# Fitting a minibinder to an Hsp90 activator-like domain

This site poses a mixed chemical problem: greasy side chains lie among charged and polar ones, and a binder must cover the former without stranding the latter away from water. The target is an Activator of Hsp90 ATPase homologue 1/2-like C-terminal domain-containing protein, and the binder is a helical minibinder of 69 residues. All structures and binding effects here are computed estimates that no experiment has tested.

Target sequence: MTLIKSPVARATMLIRRPVEEVFNAFVDPTVTTRFWFSRSSGQLAPGKTVTWYWDQYGVSGEVTVTALEKNQRIAIEWPTPVEWTFTPKGNDTTFVSIVASGFTGTDDEKVAQALDSTEGFNLVISACKALLEHGIDLQLISDKNPDAAVSGT

Starting binder: MNEEFKRKLNEIVDKFKNSDDFEEGYEDFERDLEELAEEYKDDPYAQAELDAYANMLGTFEFLFEYIER

Here is the predicted structure of the unmutated complex.
Amino acid sequence: MTLIKSPVARATMLIRRPVEEVFNAFVDPTVTTRFWFSRSSGQLAPGKTVTWYWDQYGVSGEVTVTALEKNQRIAIEWPTPVEWTFTPKGNDTTFVSIVASGFTGTDDEKVAQALDSTEGFNLVISACKALLEHGIDLQLISDKNPDAAVSGT
Amino acid sequence: MNEEFKRKLNEIVDKFKNSDDFEEGYEDFERDLEELAEEYKDDPYAQAELDAYANMLGTFEFLFEYIER
């Protein structure tokens, strides 16, 4: 297969909670660690580098925040770009979009990265929905095979 | 038992990711997910994980816009 343009990975979800709560779930590791990575060196802040840990797998990665627009947008480098957008949809609901980009290598390698990242971020955002809407701790990422690079190993 | 669900799901996902024919692979993936959902219909955690994959179906389809046929 030959690419006609650089692929991106996308994950979208309507979460029936206020935008402030949904945004905070991705910024505050006391919430994020209930559905994604197991530990963080700190809260996200503009220009800050934090370390995310998947202690179950003994791996970690550095994340640099390139934009943090309260209740609207998060952009990071990990090491390639990842961007969240948060859109209020009325009735205390939020539409979340995650886009990962900047995949490298051959066309086949870029497609593989895009497929893996699409799976990983969709699992993350689905676990976030279950937690915020229902108080259910789904361990989708921690139960996954450790070779899932972008979604938490 | 939960291990068998994970194994079956991983096989379905890996088959789709390695498909050479997008339309056939996507149709097979959707069907395989539906069949697994029926098999595990009484397992709420299996259903939650399968719902995550069902939600992402359209986002996988979108990726193939970037591929020349």
């Amino acid at each position: 297969m030959t690419l006609i343009k650089s692929p991106v990975a996308r994950a979208t979800m309507l979460i029936r909670r206020p935008v402030e709560e949904v945004f905070n779930a991705f910024v505050d590791p006391t919430v994020t660690t209930r559905f994604w990575f197991s530990r963080s060196s700190g809260q996200l802040a503009p220009g800050k580098t934090v370390t995310w840990y998947w202690d179950q797998y003994g791996v970690s990665g550095e994340v640099t925040v390139t934009a943090l627009e309260k209740n609207q947008r998060i952009a990071i480098e990990w090491p390639t770009p990842v961007e969240w957008t948060f859109t209020p949809k009325g009735n205390d609901t939020t539409f979340v979009s995650i886009v990962a980009s900047g995949f490298t290598g051959t066309d086949d390698e870029k497609v593989a990265q895009a497929l893996d990242s699409t799976e990983g971020f969709n699992l993350v955002i689905s676990a976030c929905k279950a937690l915020l809407e229902h108080g259910i701790d789904l361990q989708l990422i921690s139960d996954k095979n450790p070779d899932a690079a972008v979604s938490g190993t | 038992m939960n291990e068998e669900f994970k194994r079956k799901l991983n096989e379905i996902v890996d088959k789709f990711k390695n498909s050479d024919d997008f339309e056939e692979g996507y149709e097979d993936f959707e069907r395989d997910l539906e069949e697994l959902a029926e098999e595990y219909k009484d397992d709420p955690y299996a259903q939650a994980e399968l719902d995550a994959y069902a939600n992402m179906l359209g986002t996988f389809e979108f990726l193939f816009e970037y591929i020349e046929r």

Each round mutates the running best, initially the starting binder.

## 1. Y45R, L63V, E65N

Problem: Binder Tyr45 rests on target Leu138, Leu63 on target Leu115, and Glu65 grazes target Ile4 and Lys5. Are Y45R, L63V and E65N tolerated without loss of affinity?

Solution: No, predicted affinity falls, and the mutations are dropped. Arg45 only brushes target Asp137 and Leu138, while Val63 and Asn65 make no lasting contact. Uncovering the target's leucines probably outweighs a new contact between binder Lys6 and target Pro146.

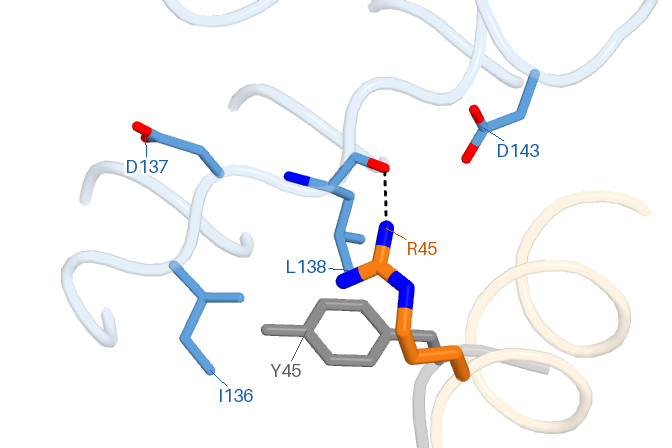
Y45R near target Asp137 and Leu138, with the old side chain gray, the new one orange and target residues blue. The close-ups each come from a single predicted structure, whose polar contacts are dashed; a bond that most other predictions lack is treated as absent in the text.

## 2. F22L, E68F, R69N

Problem: Binder Phe22 and Arg69 make no lasting target contact; Glu68 lies against target Thr2 and Ile4, with a backbone hydrogen bond to Thr2. Would an F22L, E68F, R69N variant bind better or worse?

Solution: Better, by prediction, and it becomes the running best. Leu22 reaches target Met1 and Leu115, while Phe68 and Asn69 skim Ile4. Binder Lys6 gains a salt bridge to target Asp143, and binder Asn10 a hydrogen bond to target Lys144. These gains plausibly repay the lost backbone bond.

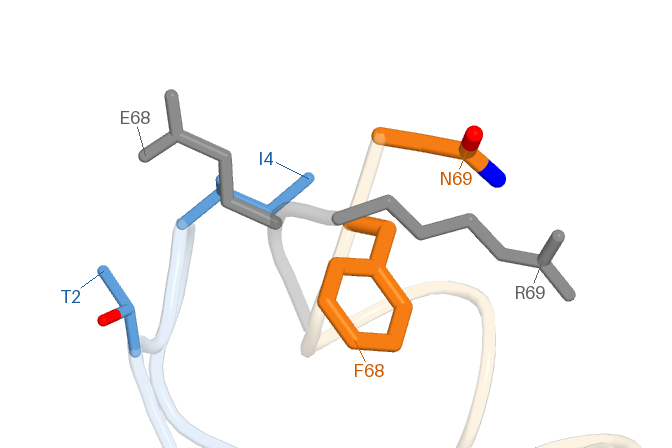
E68F and R69N beside target Thr2 and Ile4.

## 3. M1R, F16T

Problem: Binder Met1 touches target Asp143, and Phe16 covers target Leu115. Is the M1R, F16T variant a poorer binder than the running best?

Solution: Yes, it is predicted to be far poorer and is discarded. No reliable bound arrangement emerges. Small, polar threonine may leave target Leu115 exposed, though the arginine could also contribute.

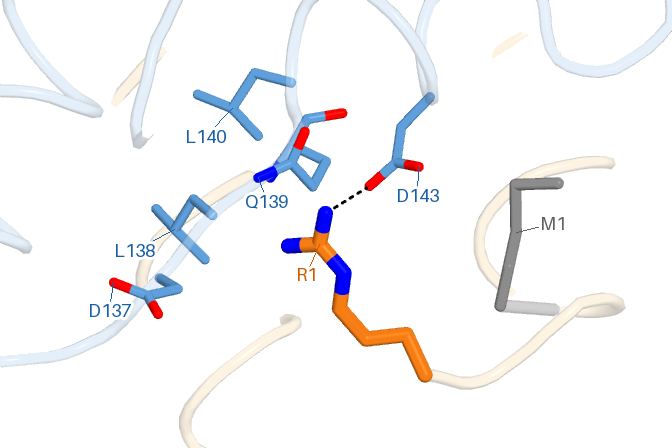
M1R near target Leu138, Leu140 and Asp143.

## 4. A48P, N55L

Problem: Binder Ala48 sits against target Leu138, and Asn55 against target Met13. Do A48P and N55L enhance binding?

Solution: No, they reduce modelled binding and are not kept. Pro48 retains its contact, but Leu55 scarcely reaches target Met13, and binder Thr59 loses its hydrogen bond to the target Arg10 backbone. Proline lacks a backbone NH and may distort the binder's third helix.

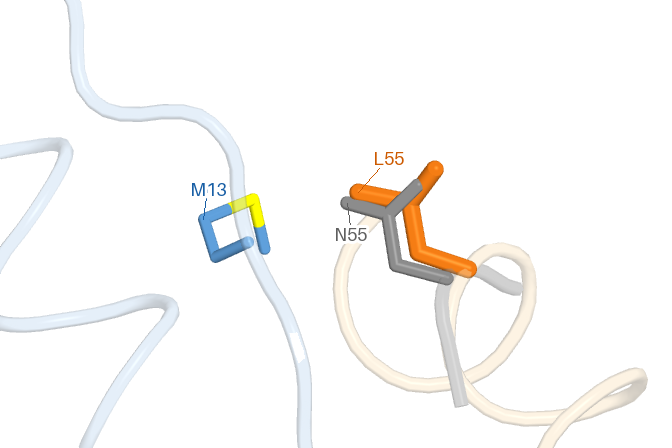
N55L beside target Met13.

## 5. M56T, F68L

Problem: Binder Met56 lies across target Glu119 and Asn122, and Phe68 skims target Ile4. Does the M56T, F68L variant hold the target more tightly?

Solution: Seemingly not; its predicted grip stays similar, and the running best stands. Thr56 touches only target Asn122, and binder Asn10 loses its bond to target Lys144. Leu68 meets target Thr2 and Ile4 and restores the backbone bond, so gains and losses may cancel.

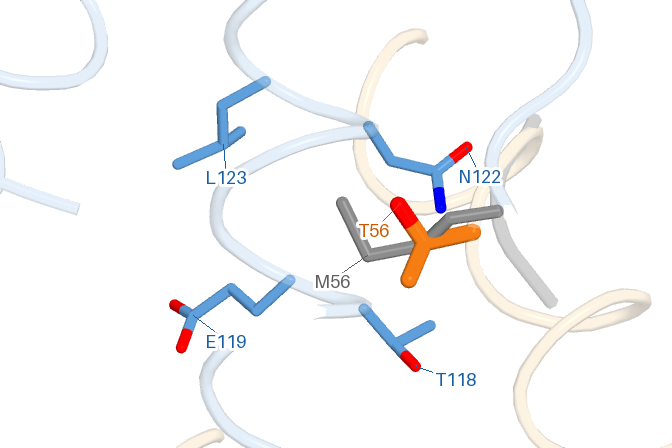
M56T near target Glu119 and Asn122.

## 6. L22V, F62D

Problem: Binder Leu22 contacts target Met1 and Leu115, and Phe62 leans on target Arg10. Are L22V and F62D tolerated?

Solution: No, predicted affinity drops sharply, and both are discarded. The binder finds no convincing placement. Valine may be too short to reach target Leu115, and aspartate, although opposite in charge to Arg10, offers less packing surface than a ring.

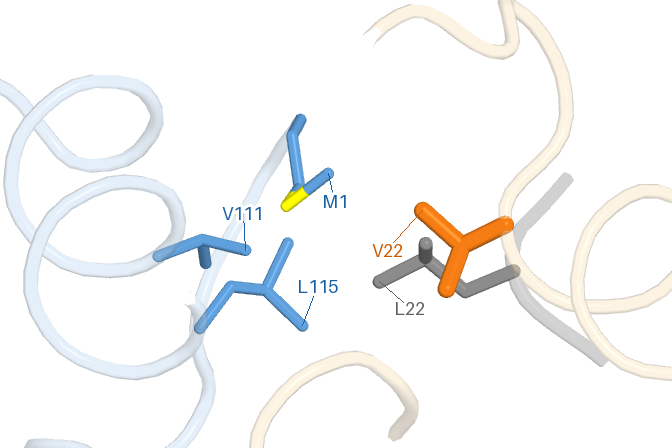
L22V near target Met1, Val111 and Leu115.

## 7. K6Y, S19M, M56L

Problem: Binder Lys6 forms a salt bridge with target Asp143, Ser19 stays off the target, and Met56 spans target Glu119 and Asn122. Should someone ordering K6Y, S19M, M56L expect better or worse binding?

Solution: Much worse, by prediction, so the running best stays. The modelled complex is too uncertain to show contacts. Tyrosine cannot form the salt bridge, and branched leucine may fit less easily than flexible methionine.

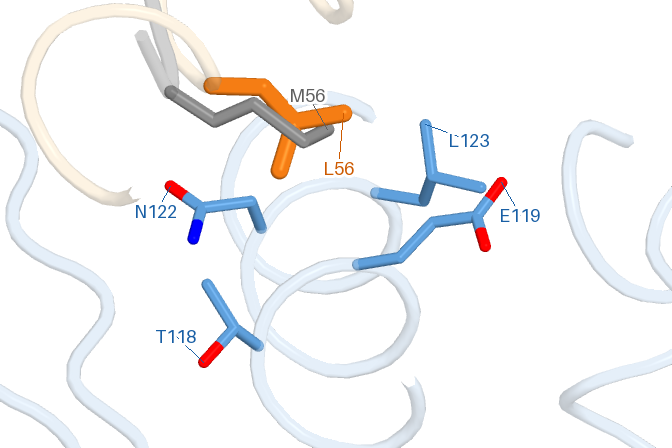
M56L near target Glu119, Asn122 and Leu123.

## 8. Y53F, M56Q

Problem: Binder Tyr53 hydrogen-bonds to target Glu119 and lies against it and Leu123; Met56 touches target Glu119 and Asn122. Is the Y53F, M56Q variant a poorer binder?

Solution: Yes, far poorer in the prediction, and it is set aside. Its position on the target is unresolved. Phenylalanine lacks the hydroxyl that can partner the target's acid, and glutamine makes the neighboring contact more polar; either could be costly.

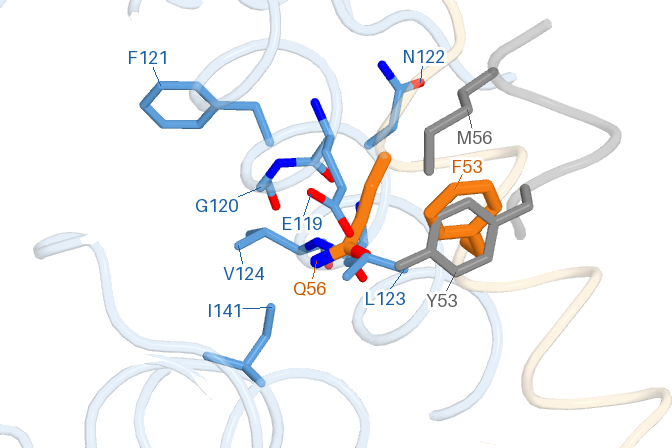
Y53F and M56Q laid onto the earlier design's pose, near target Glu119, Asn122 and Leu123.

## 9. N55F, F60Q

Problem: Binder Asn55 touches target Met13, and Phe60 covers target Leu115 and Thr118. Do N55F and F60Q enhance binding?

Solution: No, computed binding is greatly reduced, and neither is kept. No dependable complex appears. A polar amide is probably poor cover for target Leu115, and the new ring at binder position 55 may add crowding.

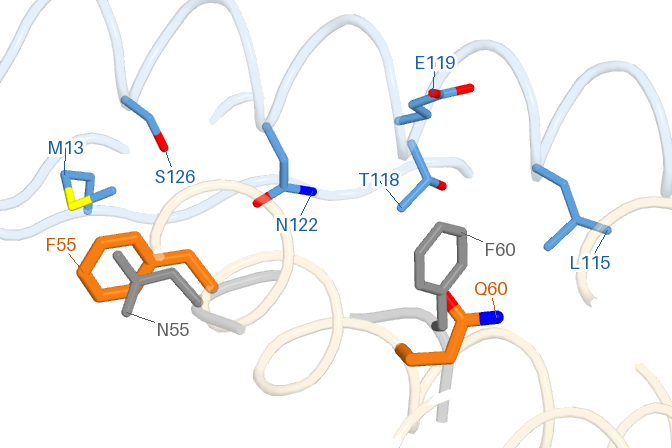
N55F and F60Q near target Met13, Leu115 and Thr118.

## 10. V13H, A52H, Y66T

Problem: Binder Val13 grazes target Glu119, and Ala52 grazes target Leu123, Ser126 and Leu140. Binder Tyr66 lies along target Lys5, Ser6, Pro7 and Val8, with a backbone bond to Ile4. Do V13H, A52H and Y66T tighten the hold?

Solution: Seemingly not; the predicted grip loosens greatly, and the variant is dropped. Without a trustworthy placement the cause is unclear, but histidine may be too bulky where smaller residues already reach the target.

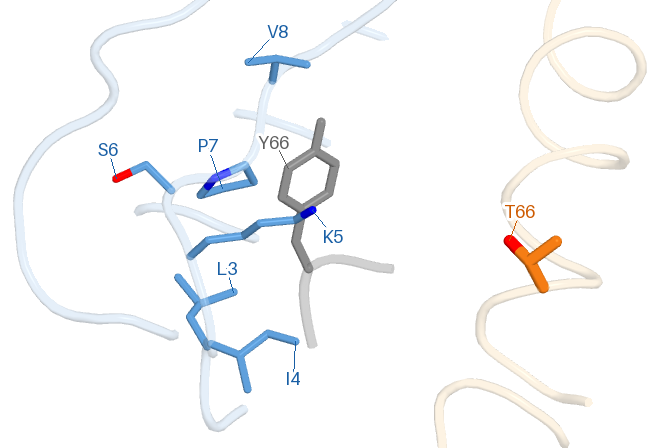
Y66T laid onto the earlier design's pose, beside target Lys5, Pro7 and Val8.

## 11. L22I, A52L, L63N

Problem: Binder Leu22 meets target Met1 and Leu115; Ala52 brushes target Leu123, Ser126 and Leu140; Leu63 rests on target Pro7 and Leu115. Are L22I, A52L and L63N tolerated?

Solution: No, much predicted affinity is lost, and the running best remains. No clear binding mode emerges. Asn63 would bring an amide into greasy surroundings, Leu52 may be too large, and Ile22 branches differently from leucine.

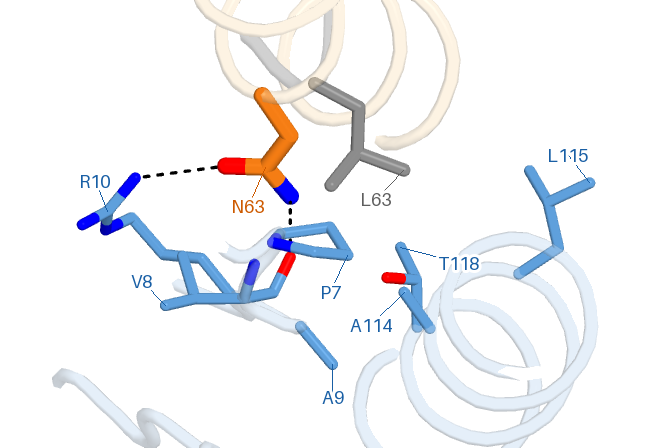
L63N near target Pro7, Ala114 and Leu115.

## 12. K6R, Y53L, N69Y

Problem: Binder Lys6 pairs with target Asp143, Tyr53 bonds to target Glu119 and covers Leu123, and Asn69 skims target Ile4. For someone deciding whether to order it, how does the K6R, Y53L, N69Y variant compare with the running best?

Solution: It binds far worse in the model and is discarded. The binder cannot be placed reliably. Arginine preserves the charge, which makes losing Tyr53's ring and hydroxyl the likelier cause, though it is not tested alone.

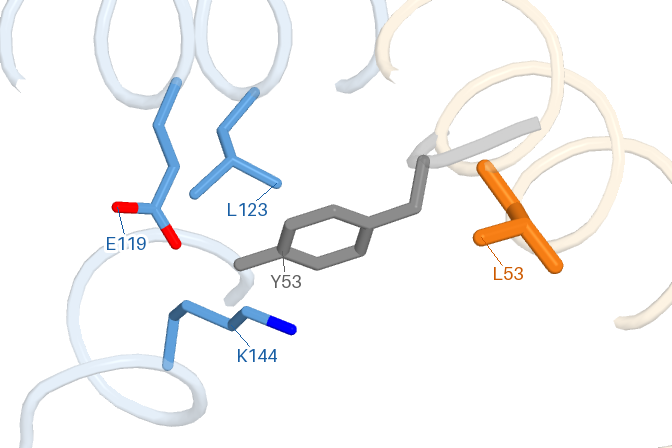
Y53L near target Glu119, Leu123 and Lys144.

## 13. E49D, M56F, L63V

Problem: Binder Glu49 rests on target Leu140, Met56 on target Glu119 and Asn122, and Leu63 on target Pro7 and Leu115. Is the E49D, M56F, L63V variant a poorer binder?

Solution: Yes, it is predicted to be much poorer and is dropped. Asp49 keeps its contact but lies near like-charged target Asp143, whose salt bridge with binder Lys6 disappears. Phe56 adds target Thr118, while Val63 merely grazes Val8 and Thr118. Repulsion and lost hydrophobic cover probably both count.

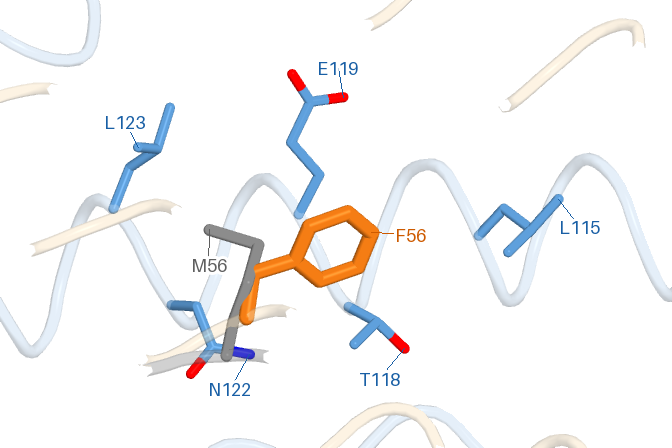
M56F near target Thr118, Glu119 and Asn122.

## 14. A52V, T59S

Problem: Binder Ala52 lightly touches target Leu123, Ser126 and Leu140. Binder Thr59 leans on target Arg10 and hydrogen-bonds to its backbone and to Asn122. Do A52V and T59S enhance binding?

Solution: Yes, predicted binding improves, and this becomes the running best. Val52 settles against target Ser126 and Leu140, and Ser59 keeps both hydrogen bonds, although packing on target Arg10 by this residue and a few contacts elsewhere fade. Valine may fill a space too tight for histidine or leucine.

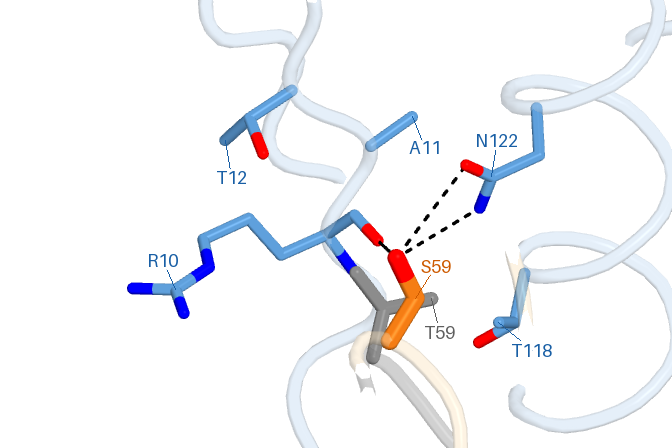
T59S near target Arg10 and Asn122.

## 15. E30K, Y66E

Problem: Binder Glu30 has no lasting target contact, and Tyr66 lies on target Lys5, Pro7 and Val8. Does the E30K, Y66E variant hold on more tightly?

Solution: Seemingly yes; its predicted grip tightens, making it the running best. Lys30 stays off the target, and Glu66 just reaches target Lys5. Binder Phe64 gains target Leu115, while binder Phe62 leaves target Val8. Charge attraction or a shift in packing may help, but the contacts give no clear explanation.

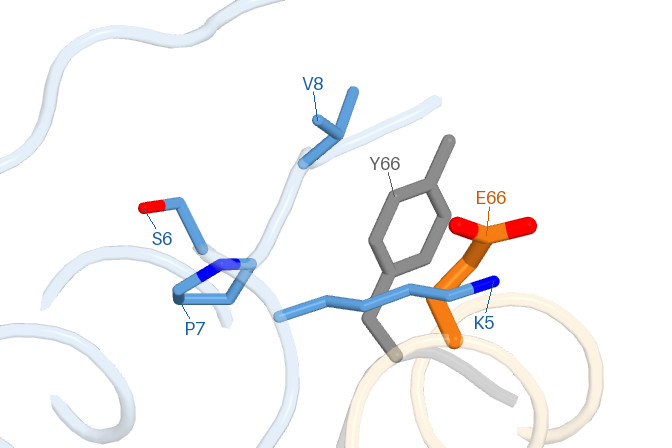
Y66E beside target Lys5, Pro7 and Val8.

## 16. N10W, M56H, N69Y

Problem: Binder Asn10 hydrogen-bonds to target Lys144's side chain and backbone; Met56 spans target Glu119, Asn122 and Leu123; Asn69 skims target Ile4. Are N10W, M56H and N69Y tolerated?

Solution: No, predicted affinity falls steeply, and none is kept. Trp10 retains only the backbone bond but gains target Pro146, and Tyr69 meets target Ile4. His56 touches target Asn122 and bonds to Ser126. Binder Tyr53 no longer presses on target Glu119, nor binder Phe64 on target Leu115, suggesting that central packing is traded for peripheral contacts.

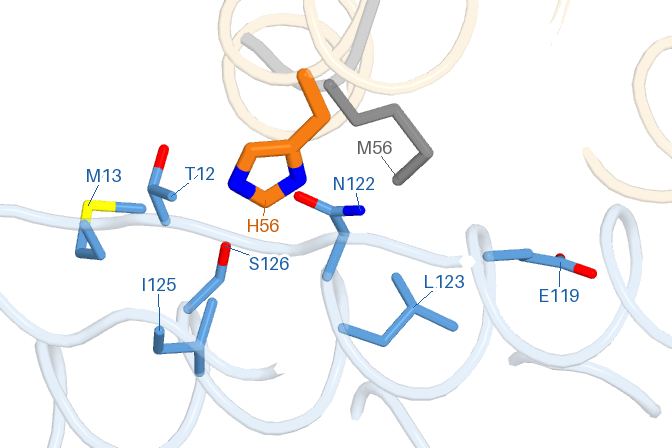
M56H near target Asn122, Leu123 and Ser126.

## 17. F16T, E66N, N69R

Problem: Binder Phe16 covers target Leu115, Glu66 grazes target Lys5, and Asn69 grazes target Ile4. Would an order of F16T, E66N, N69R bring a better or worse binder?

Solution: A far worse one, by prediction, so the running best stands. Asn66 still brushes target Lys5 and Arg69 rests on Ile4, but Thr16 and binder Leu22 both lose target Leu115. Binder Glu49 also nears like-charged target Asp143. Together with round 3, this suggests Phe16 is an anchor.

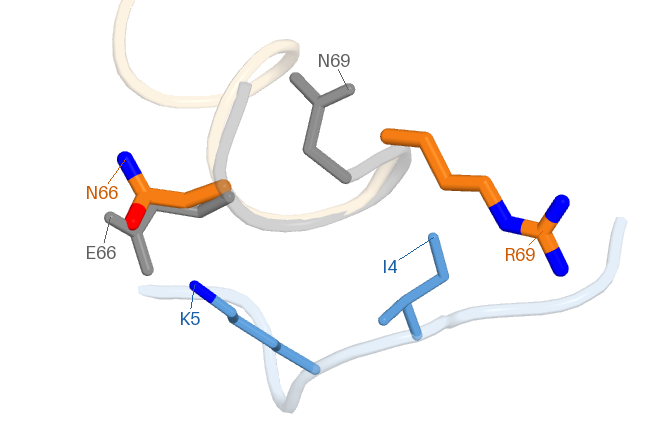
E66N and N69R beside target Ile4 and Lys5.

## 18. E49Y, F62E

Problem: Binder Glu49 lies on target Leu140, and Phe62 on target Arg10. Is the E49Y, F62E variant a poorer binder?

Solution: No, it is predicted to be about equivalent, and the running best stays. Tyr49 covers target Leu140 and Asp143 and hydrogen-bonds to the latter, while binder Tyr45 engages target Leu138. Glu62 scarcely meets target Arg10. The changes may offset each other, or both may matter little.

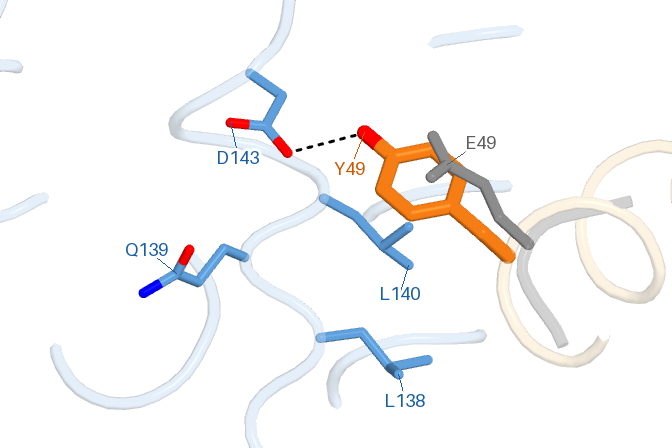
E49Y near target Leu140 and Asp143.

## 19. E11A, E49Y

Problem: Binder Glu11 makes no lasting target contact, and Glu49 rests on target Leu140. Do E11A and E49Y enhance binding?

Solution: No, predicted binding is essentially unaltered, and neither is kept. Ala11 stays clear of the target, and Tyr49 again covers target Leu140 and bonds to Asp143. That bond may only repay the cost of displacing water, implying that F62E also costs little in round 18.

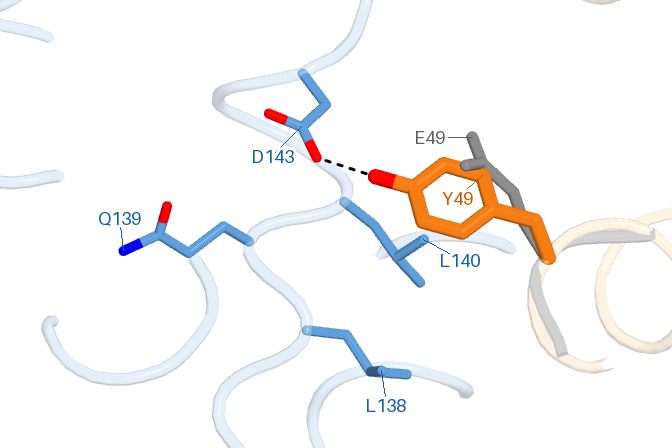
E49Y beside target Leu138, Leu140 and Asp143.

## What this target wants

The overall best comes from round 15 and carries F22L, E30K, A52V, T59S, Y66E, E68F and R69N. It is predicted to bind far better than the start, with a confidently modelled interface.

Final binder: MNEEFKRKLNEIVDKFKNSDDLEEGYEDFKRDLEELAEEYKDDPYAQAELDVYANMLGSFEFLFEEIFN

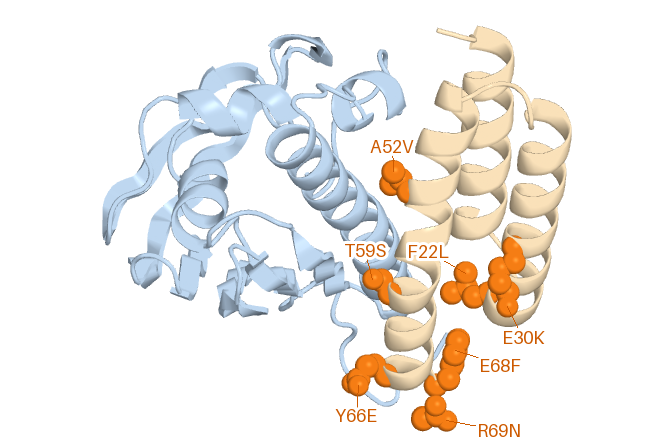
The final complex, with the target pale blue, the binder pale orange and side chains that differ from the start as orange spheres.

Because mutations arrive in groups, individual preferences remain inferences. The predictions favor generous hydrophobic cover around target Leu115, supplied by binder Phe16, Leu22, Phe60, Leu63 and Phe64, with Ile67 and Phe68 covering the target's N-terminal stretch. They favor flexible methionine at binder position 56, across target Glu119, Asn122 and Leu123, and modestly sized valine at 52, against target Ser126 and Leu140.

The favored polar contacts are well matched: binder Tyr53 bonds to target Glu119, Ser59 to target Asn122 and the Arg10 backbone, and Asn10 to target Lys144. Binder Lys17 pairs with target Asp116 and Glu119, and binder Lys6 with target Asp143. Binder positions 49 and 62 appear more forgiving, and 66 needs no ring.

The predictions disfavor variants that shrink the cover on target Leu115 or make it polar, remove binder Tyr53's hydroxyl, crowd binder position 52, put proline in the third helix, or bring an acid close to target Asp143.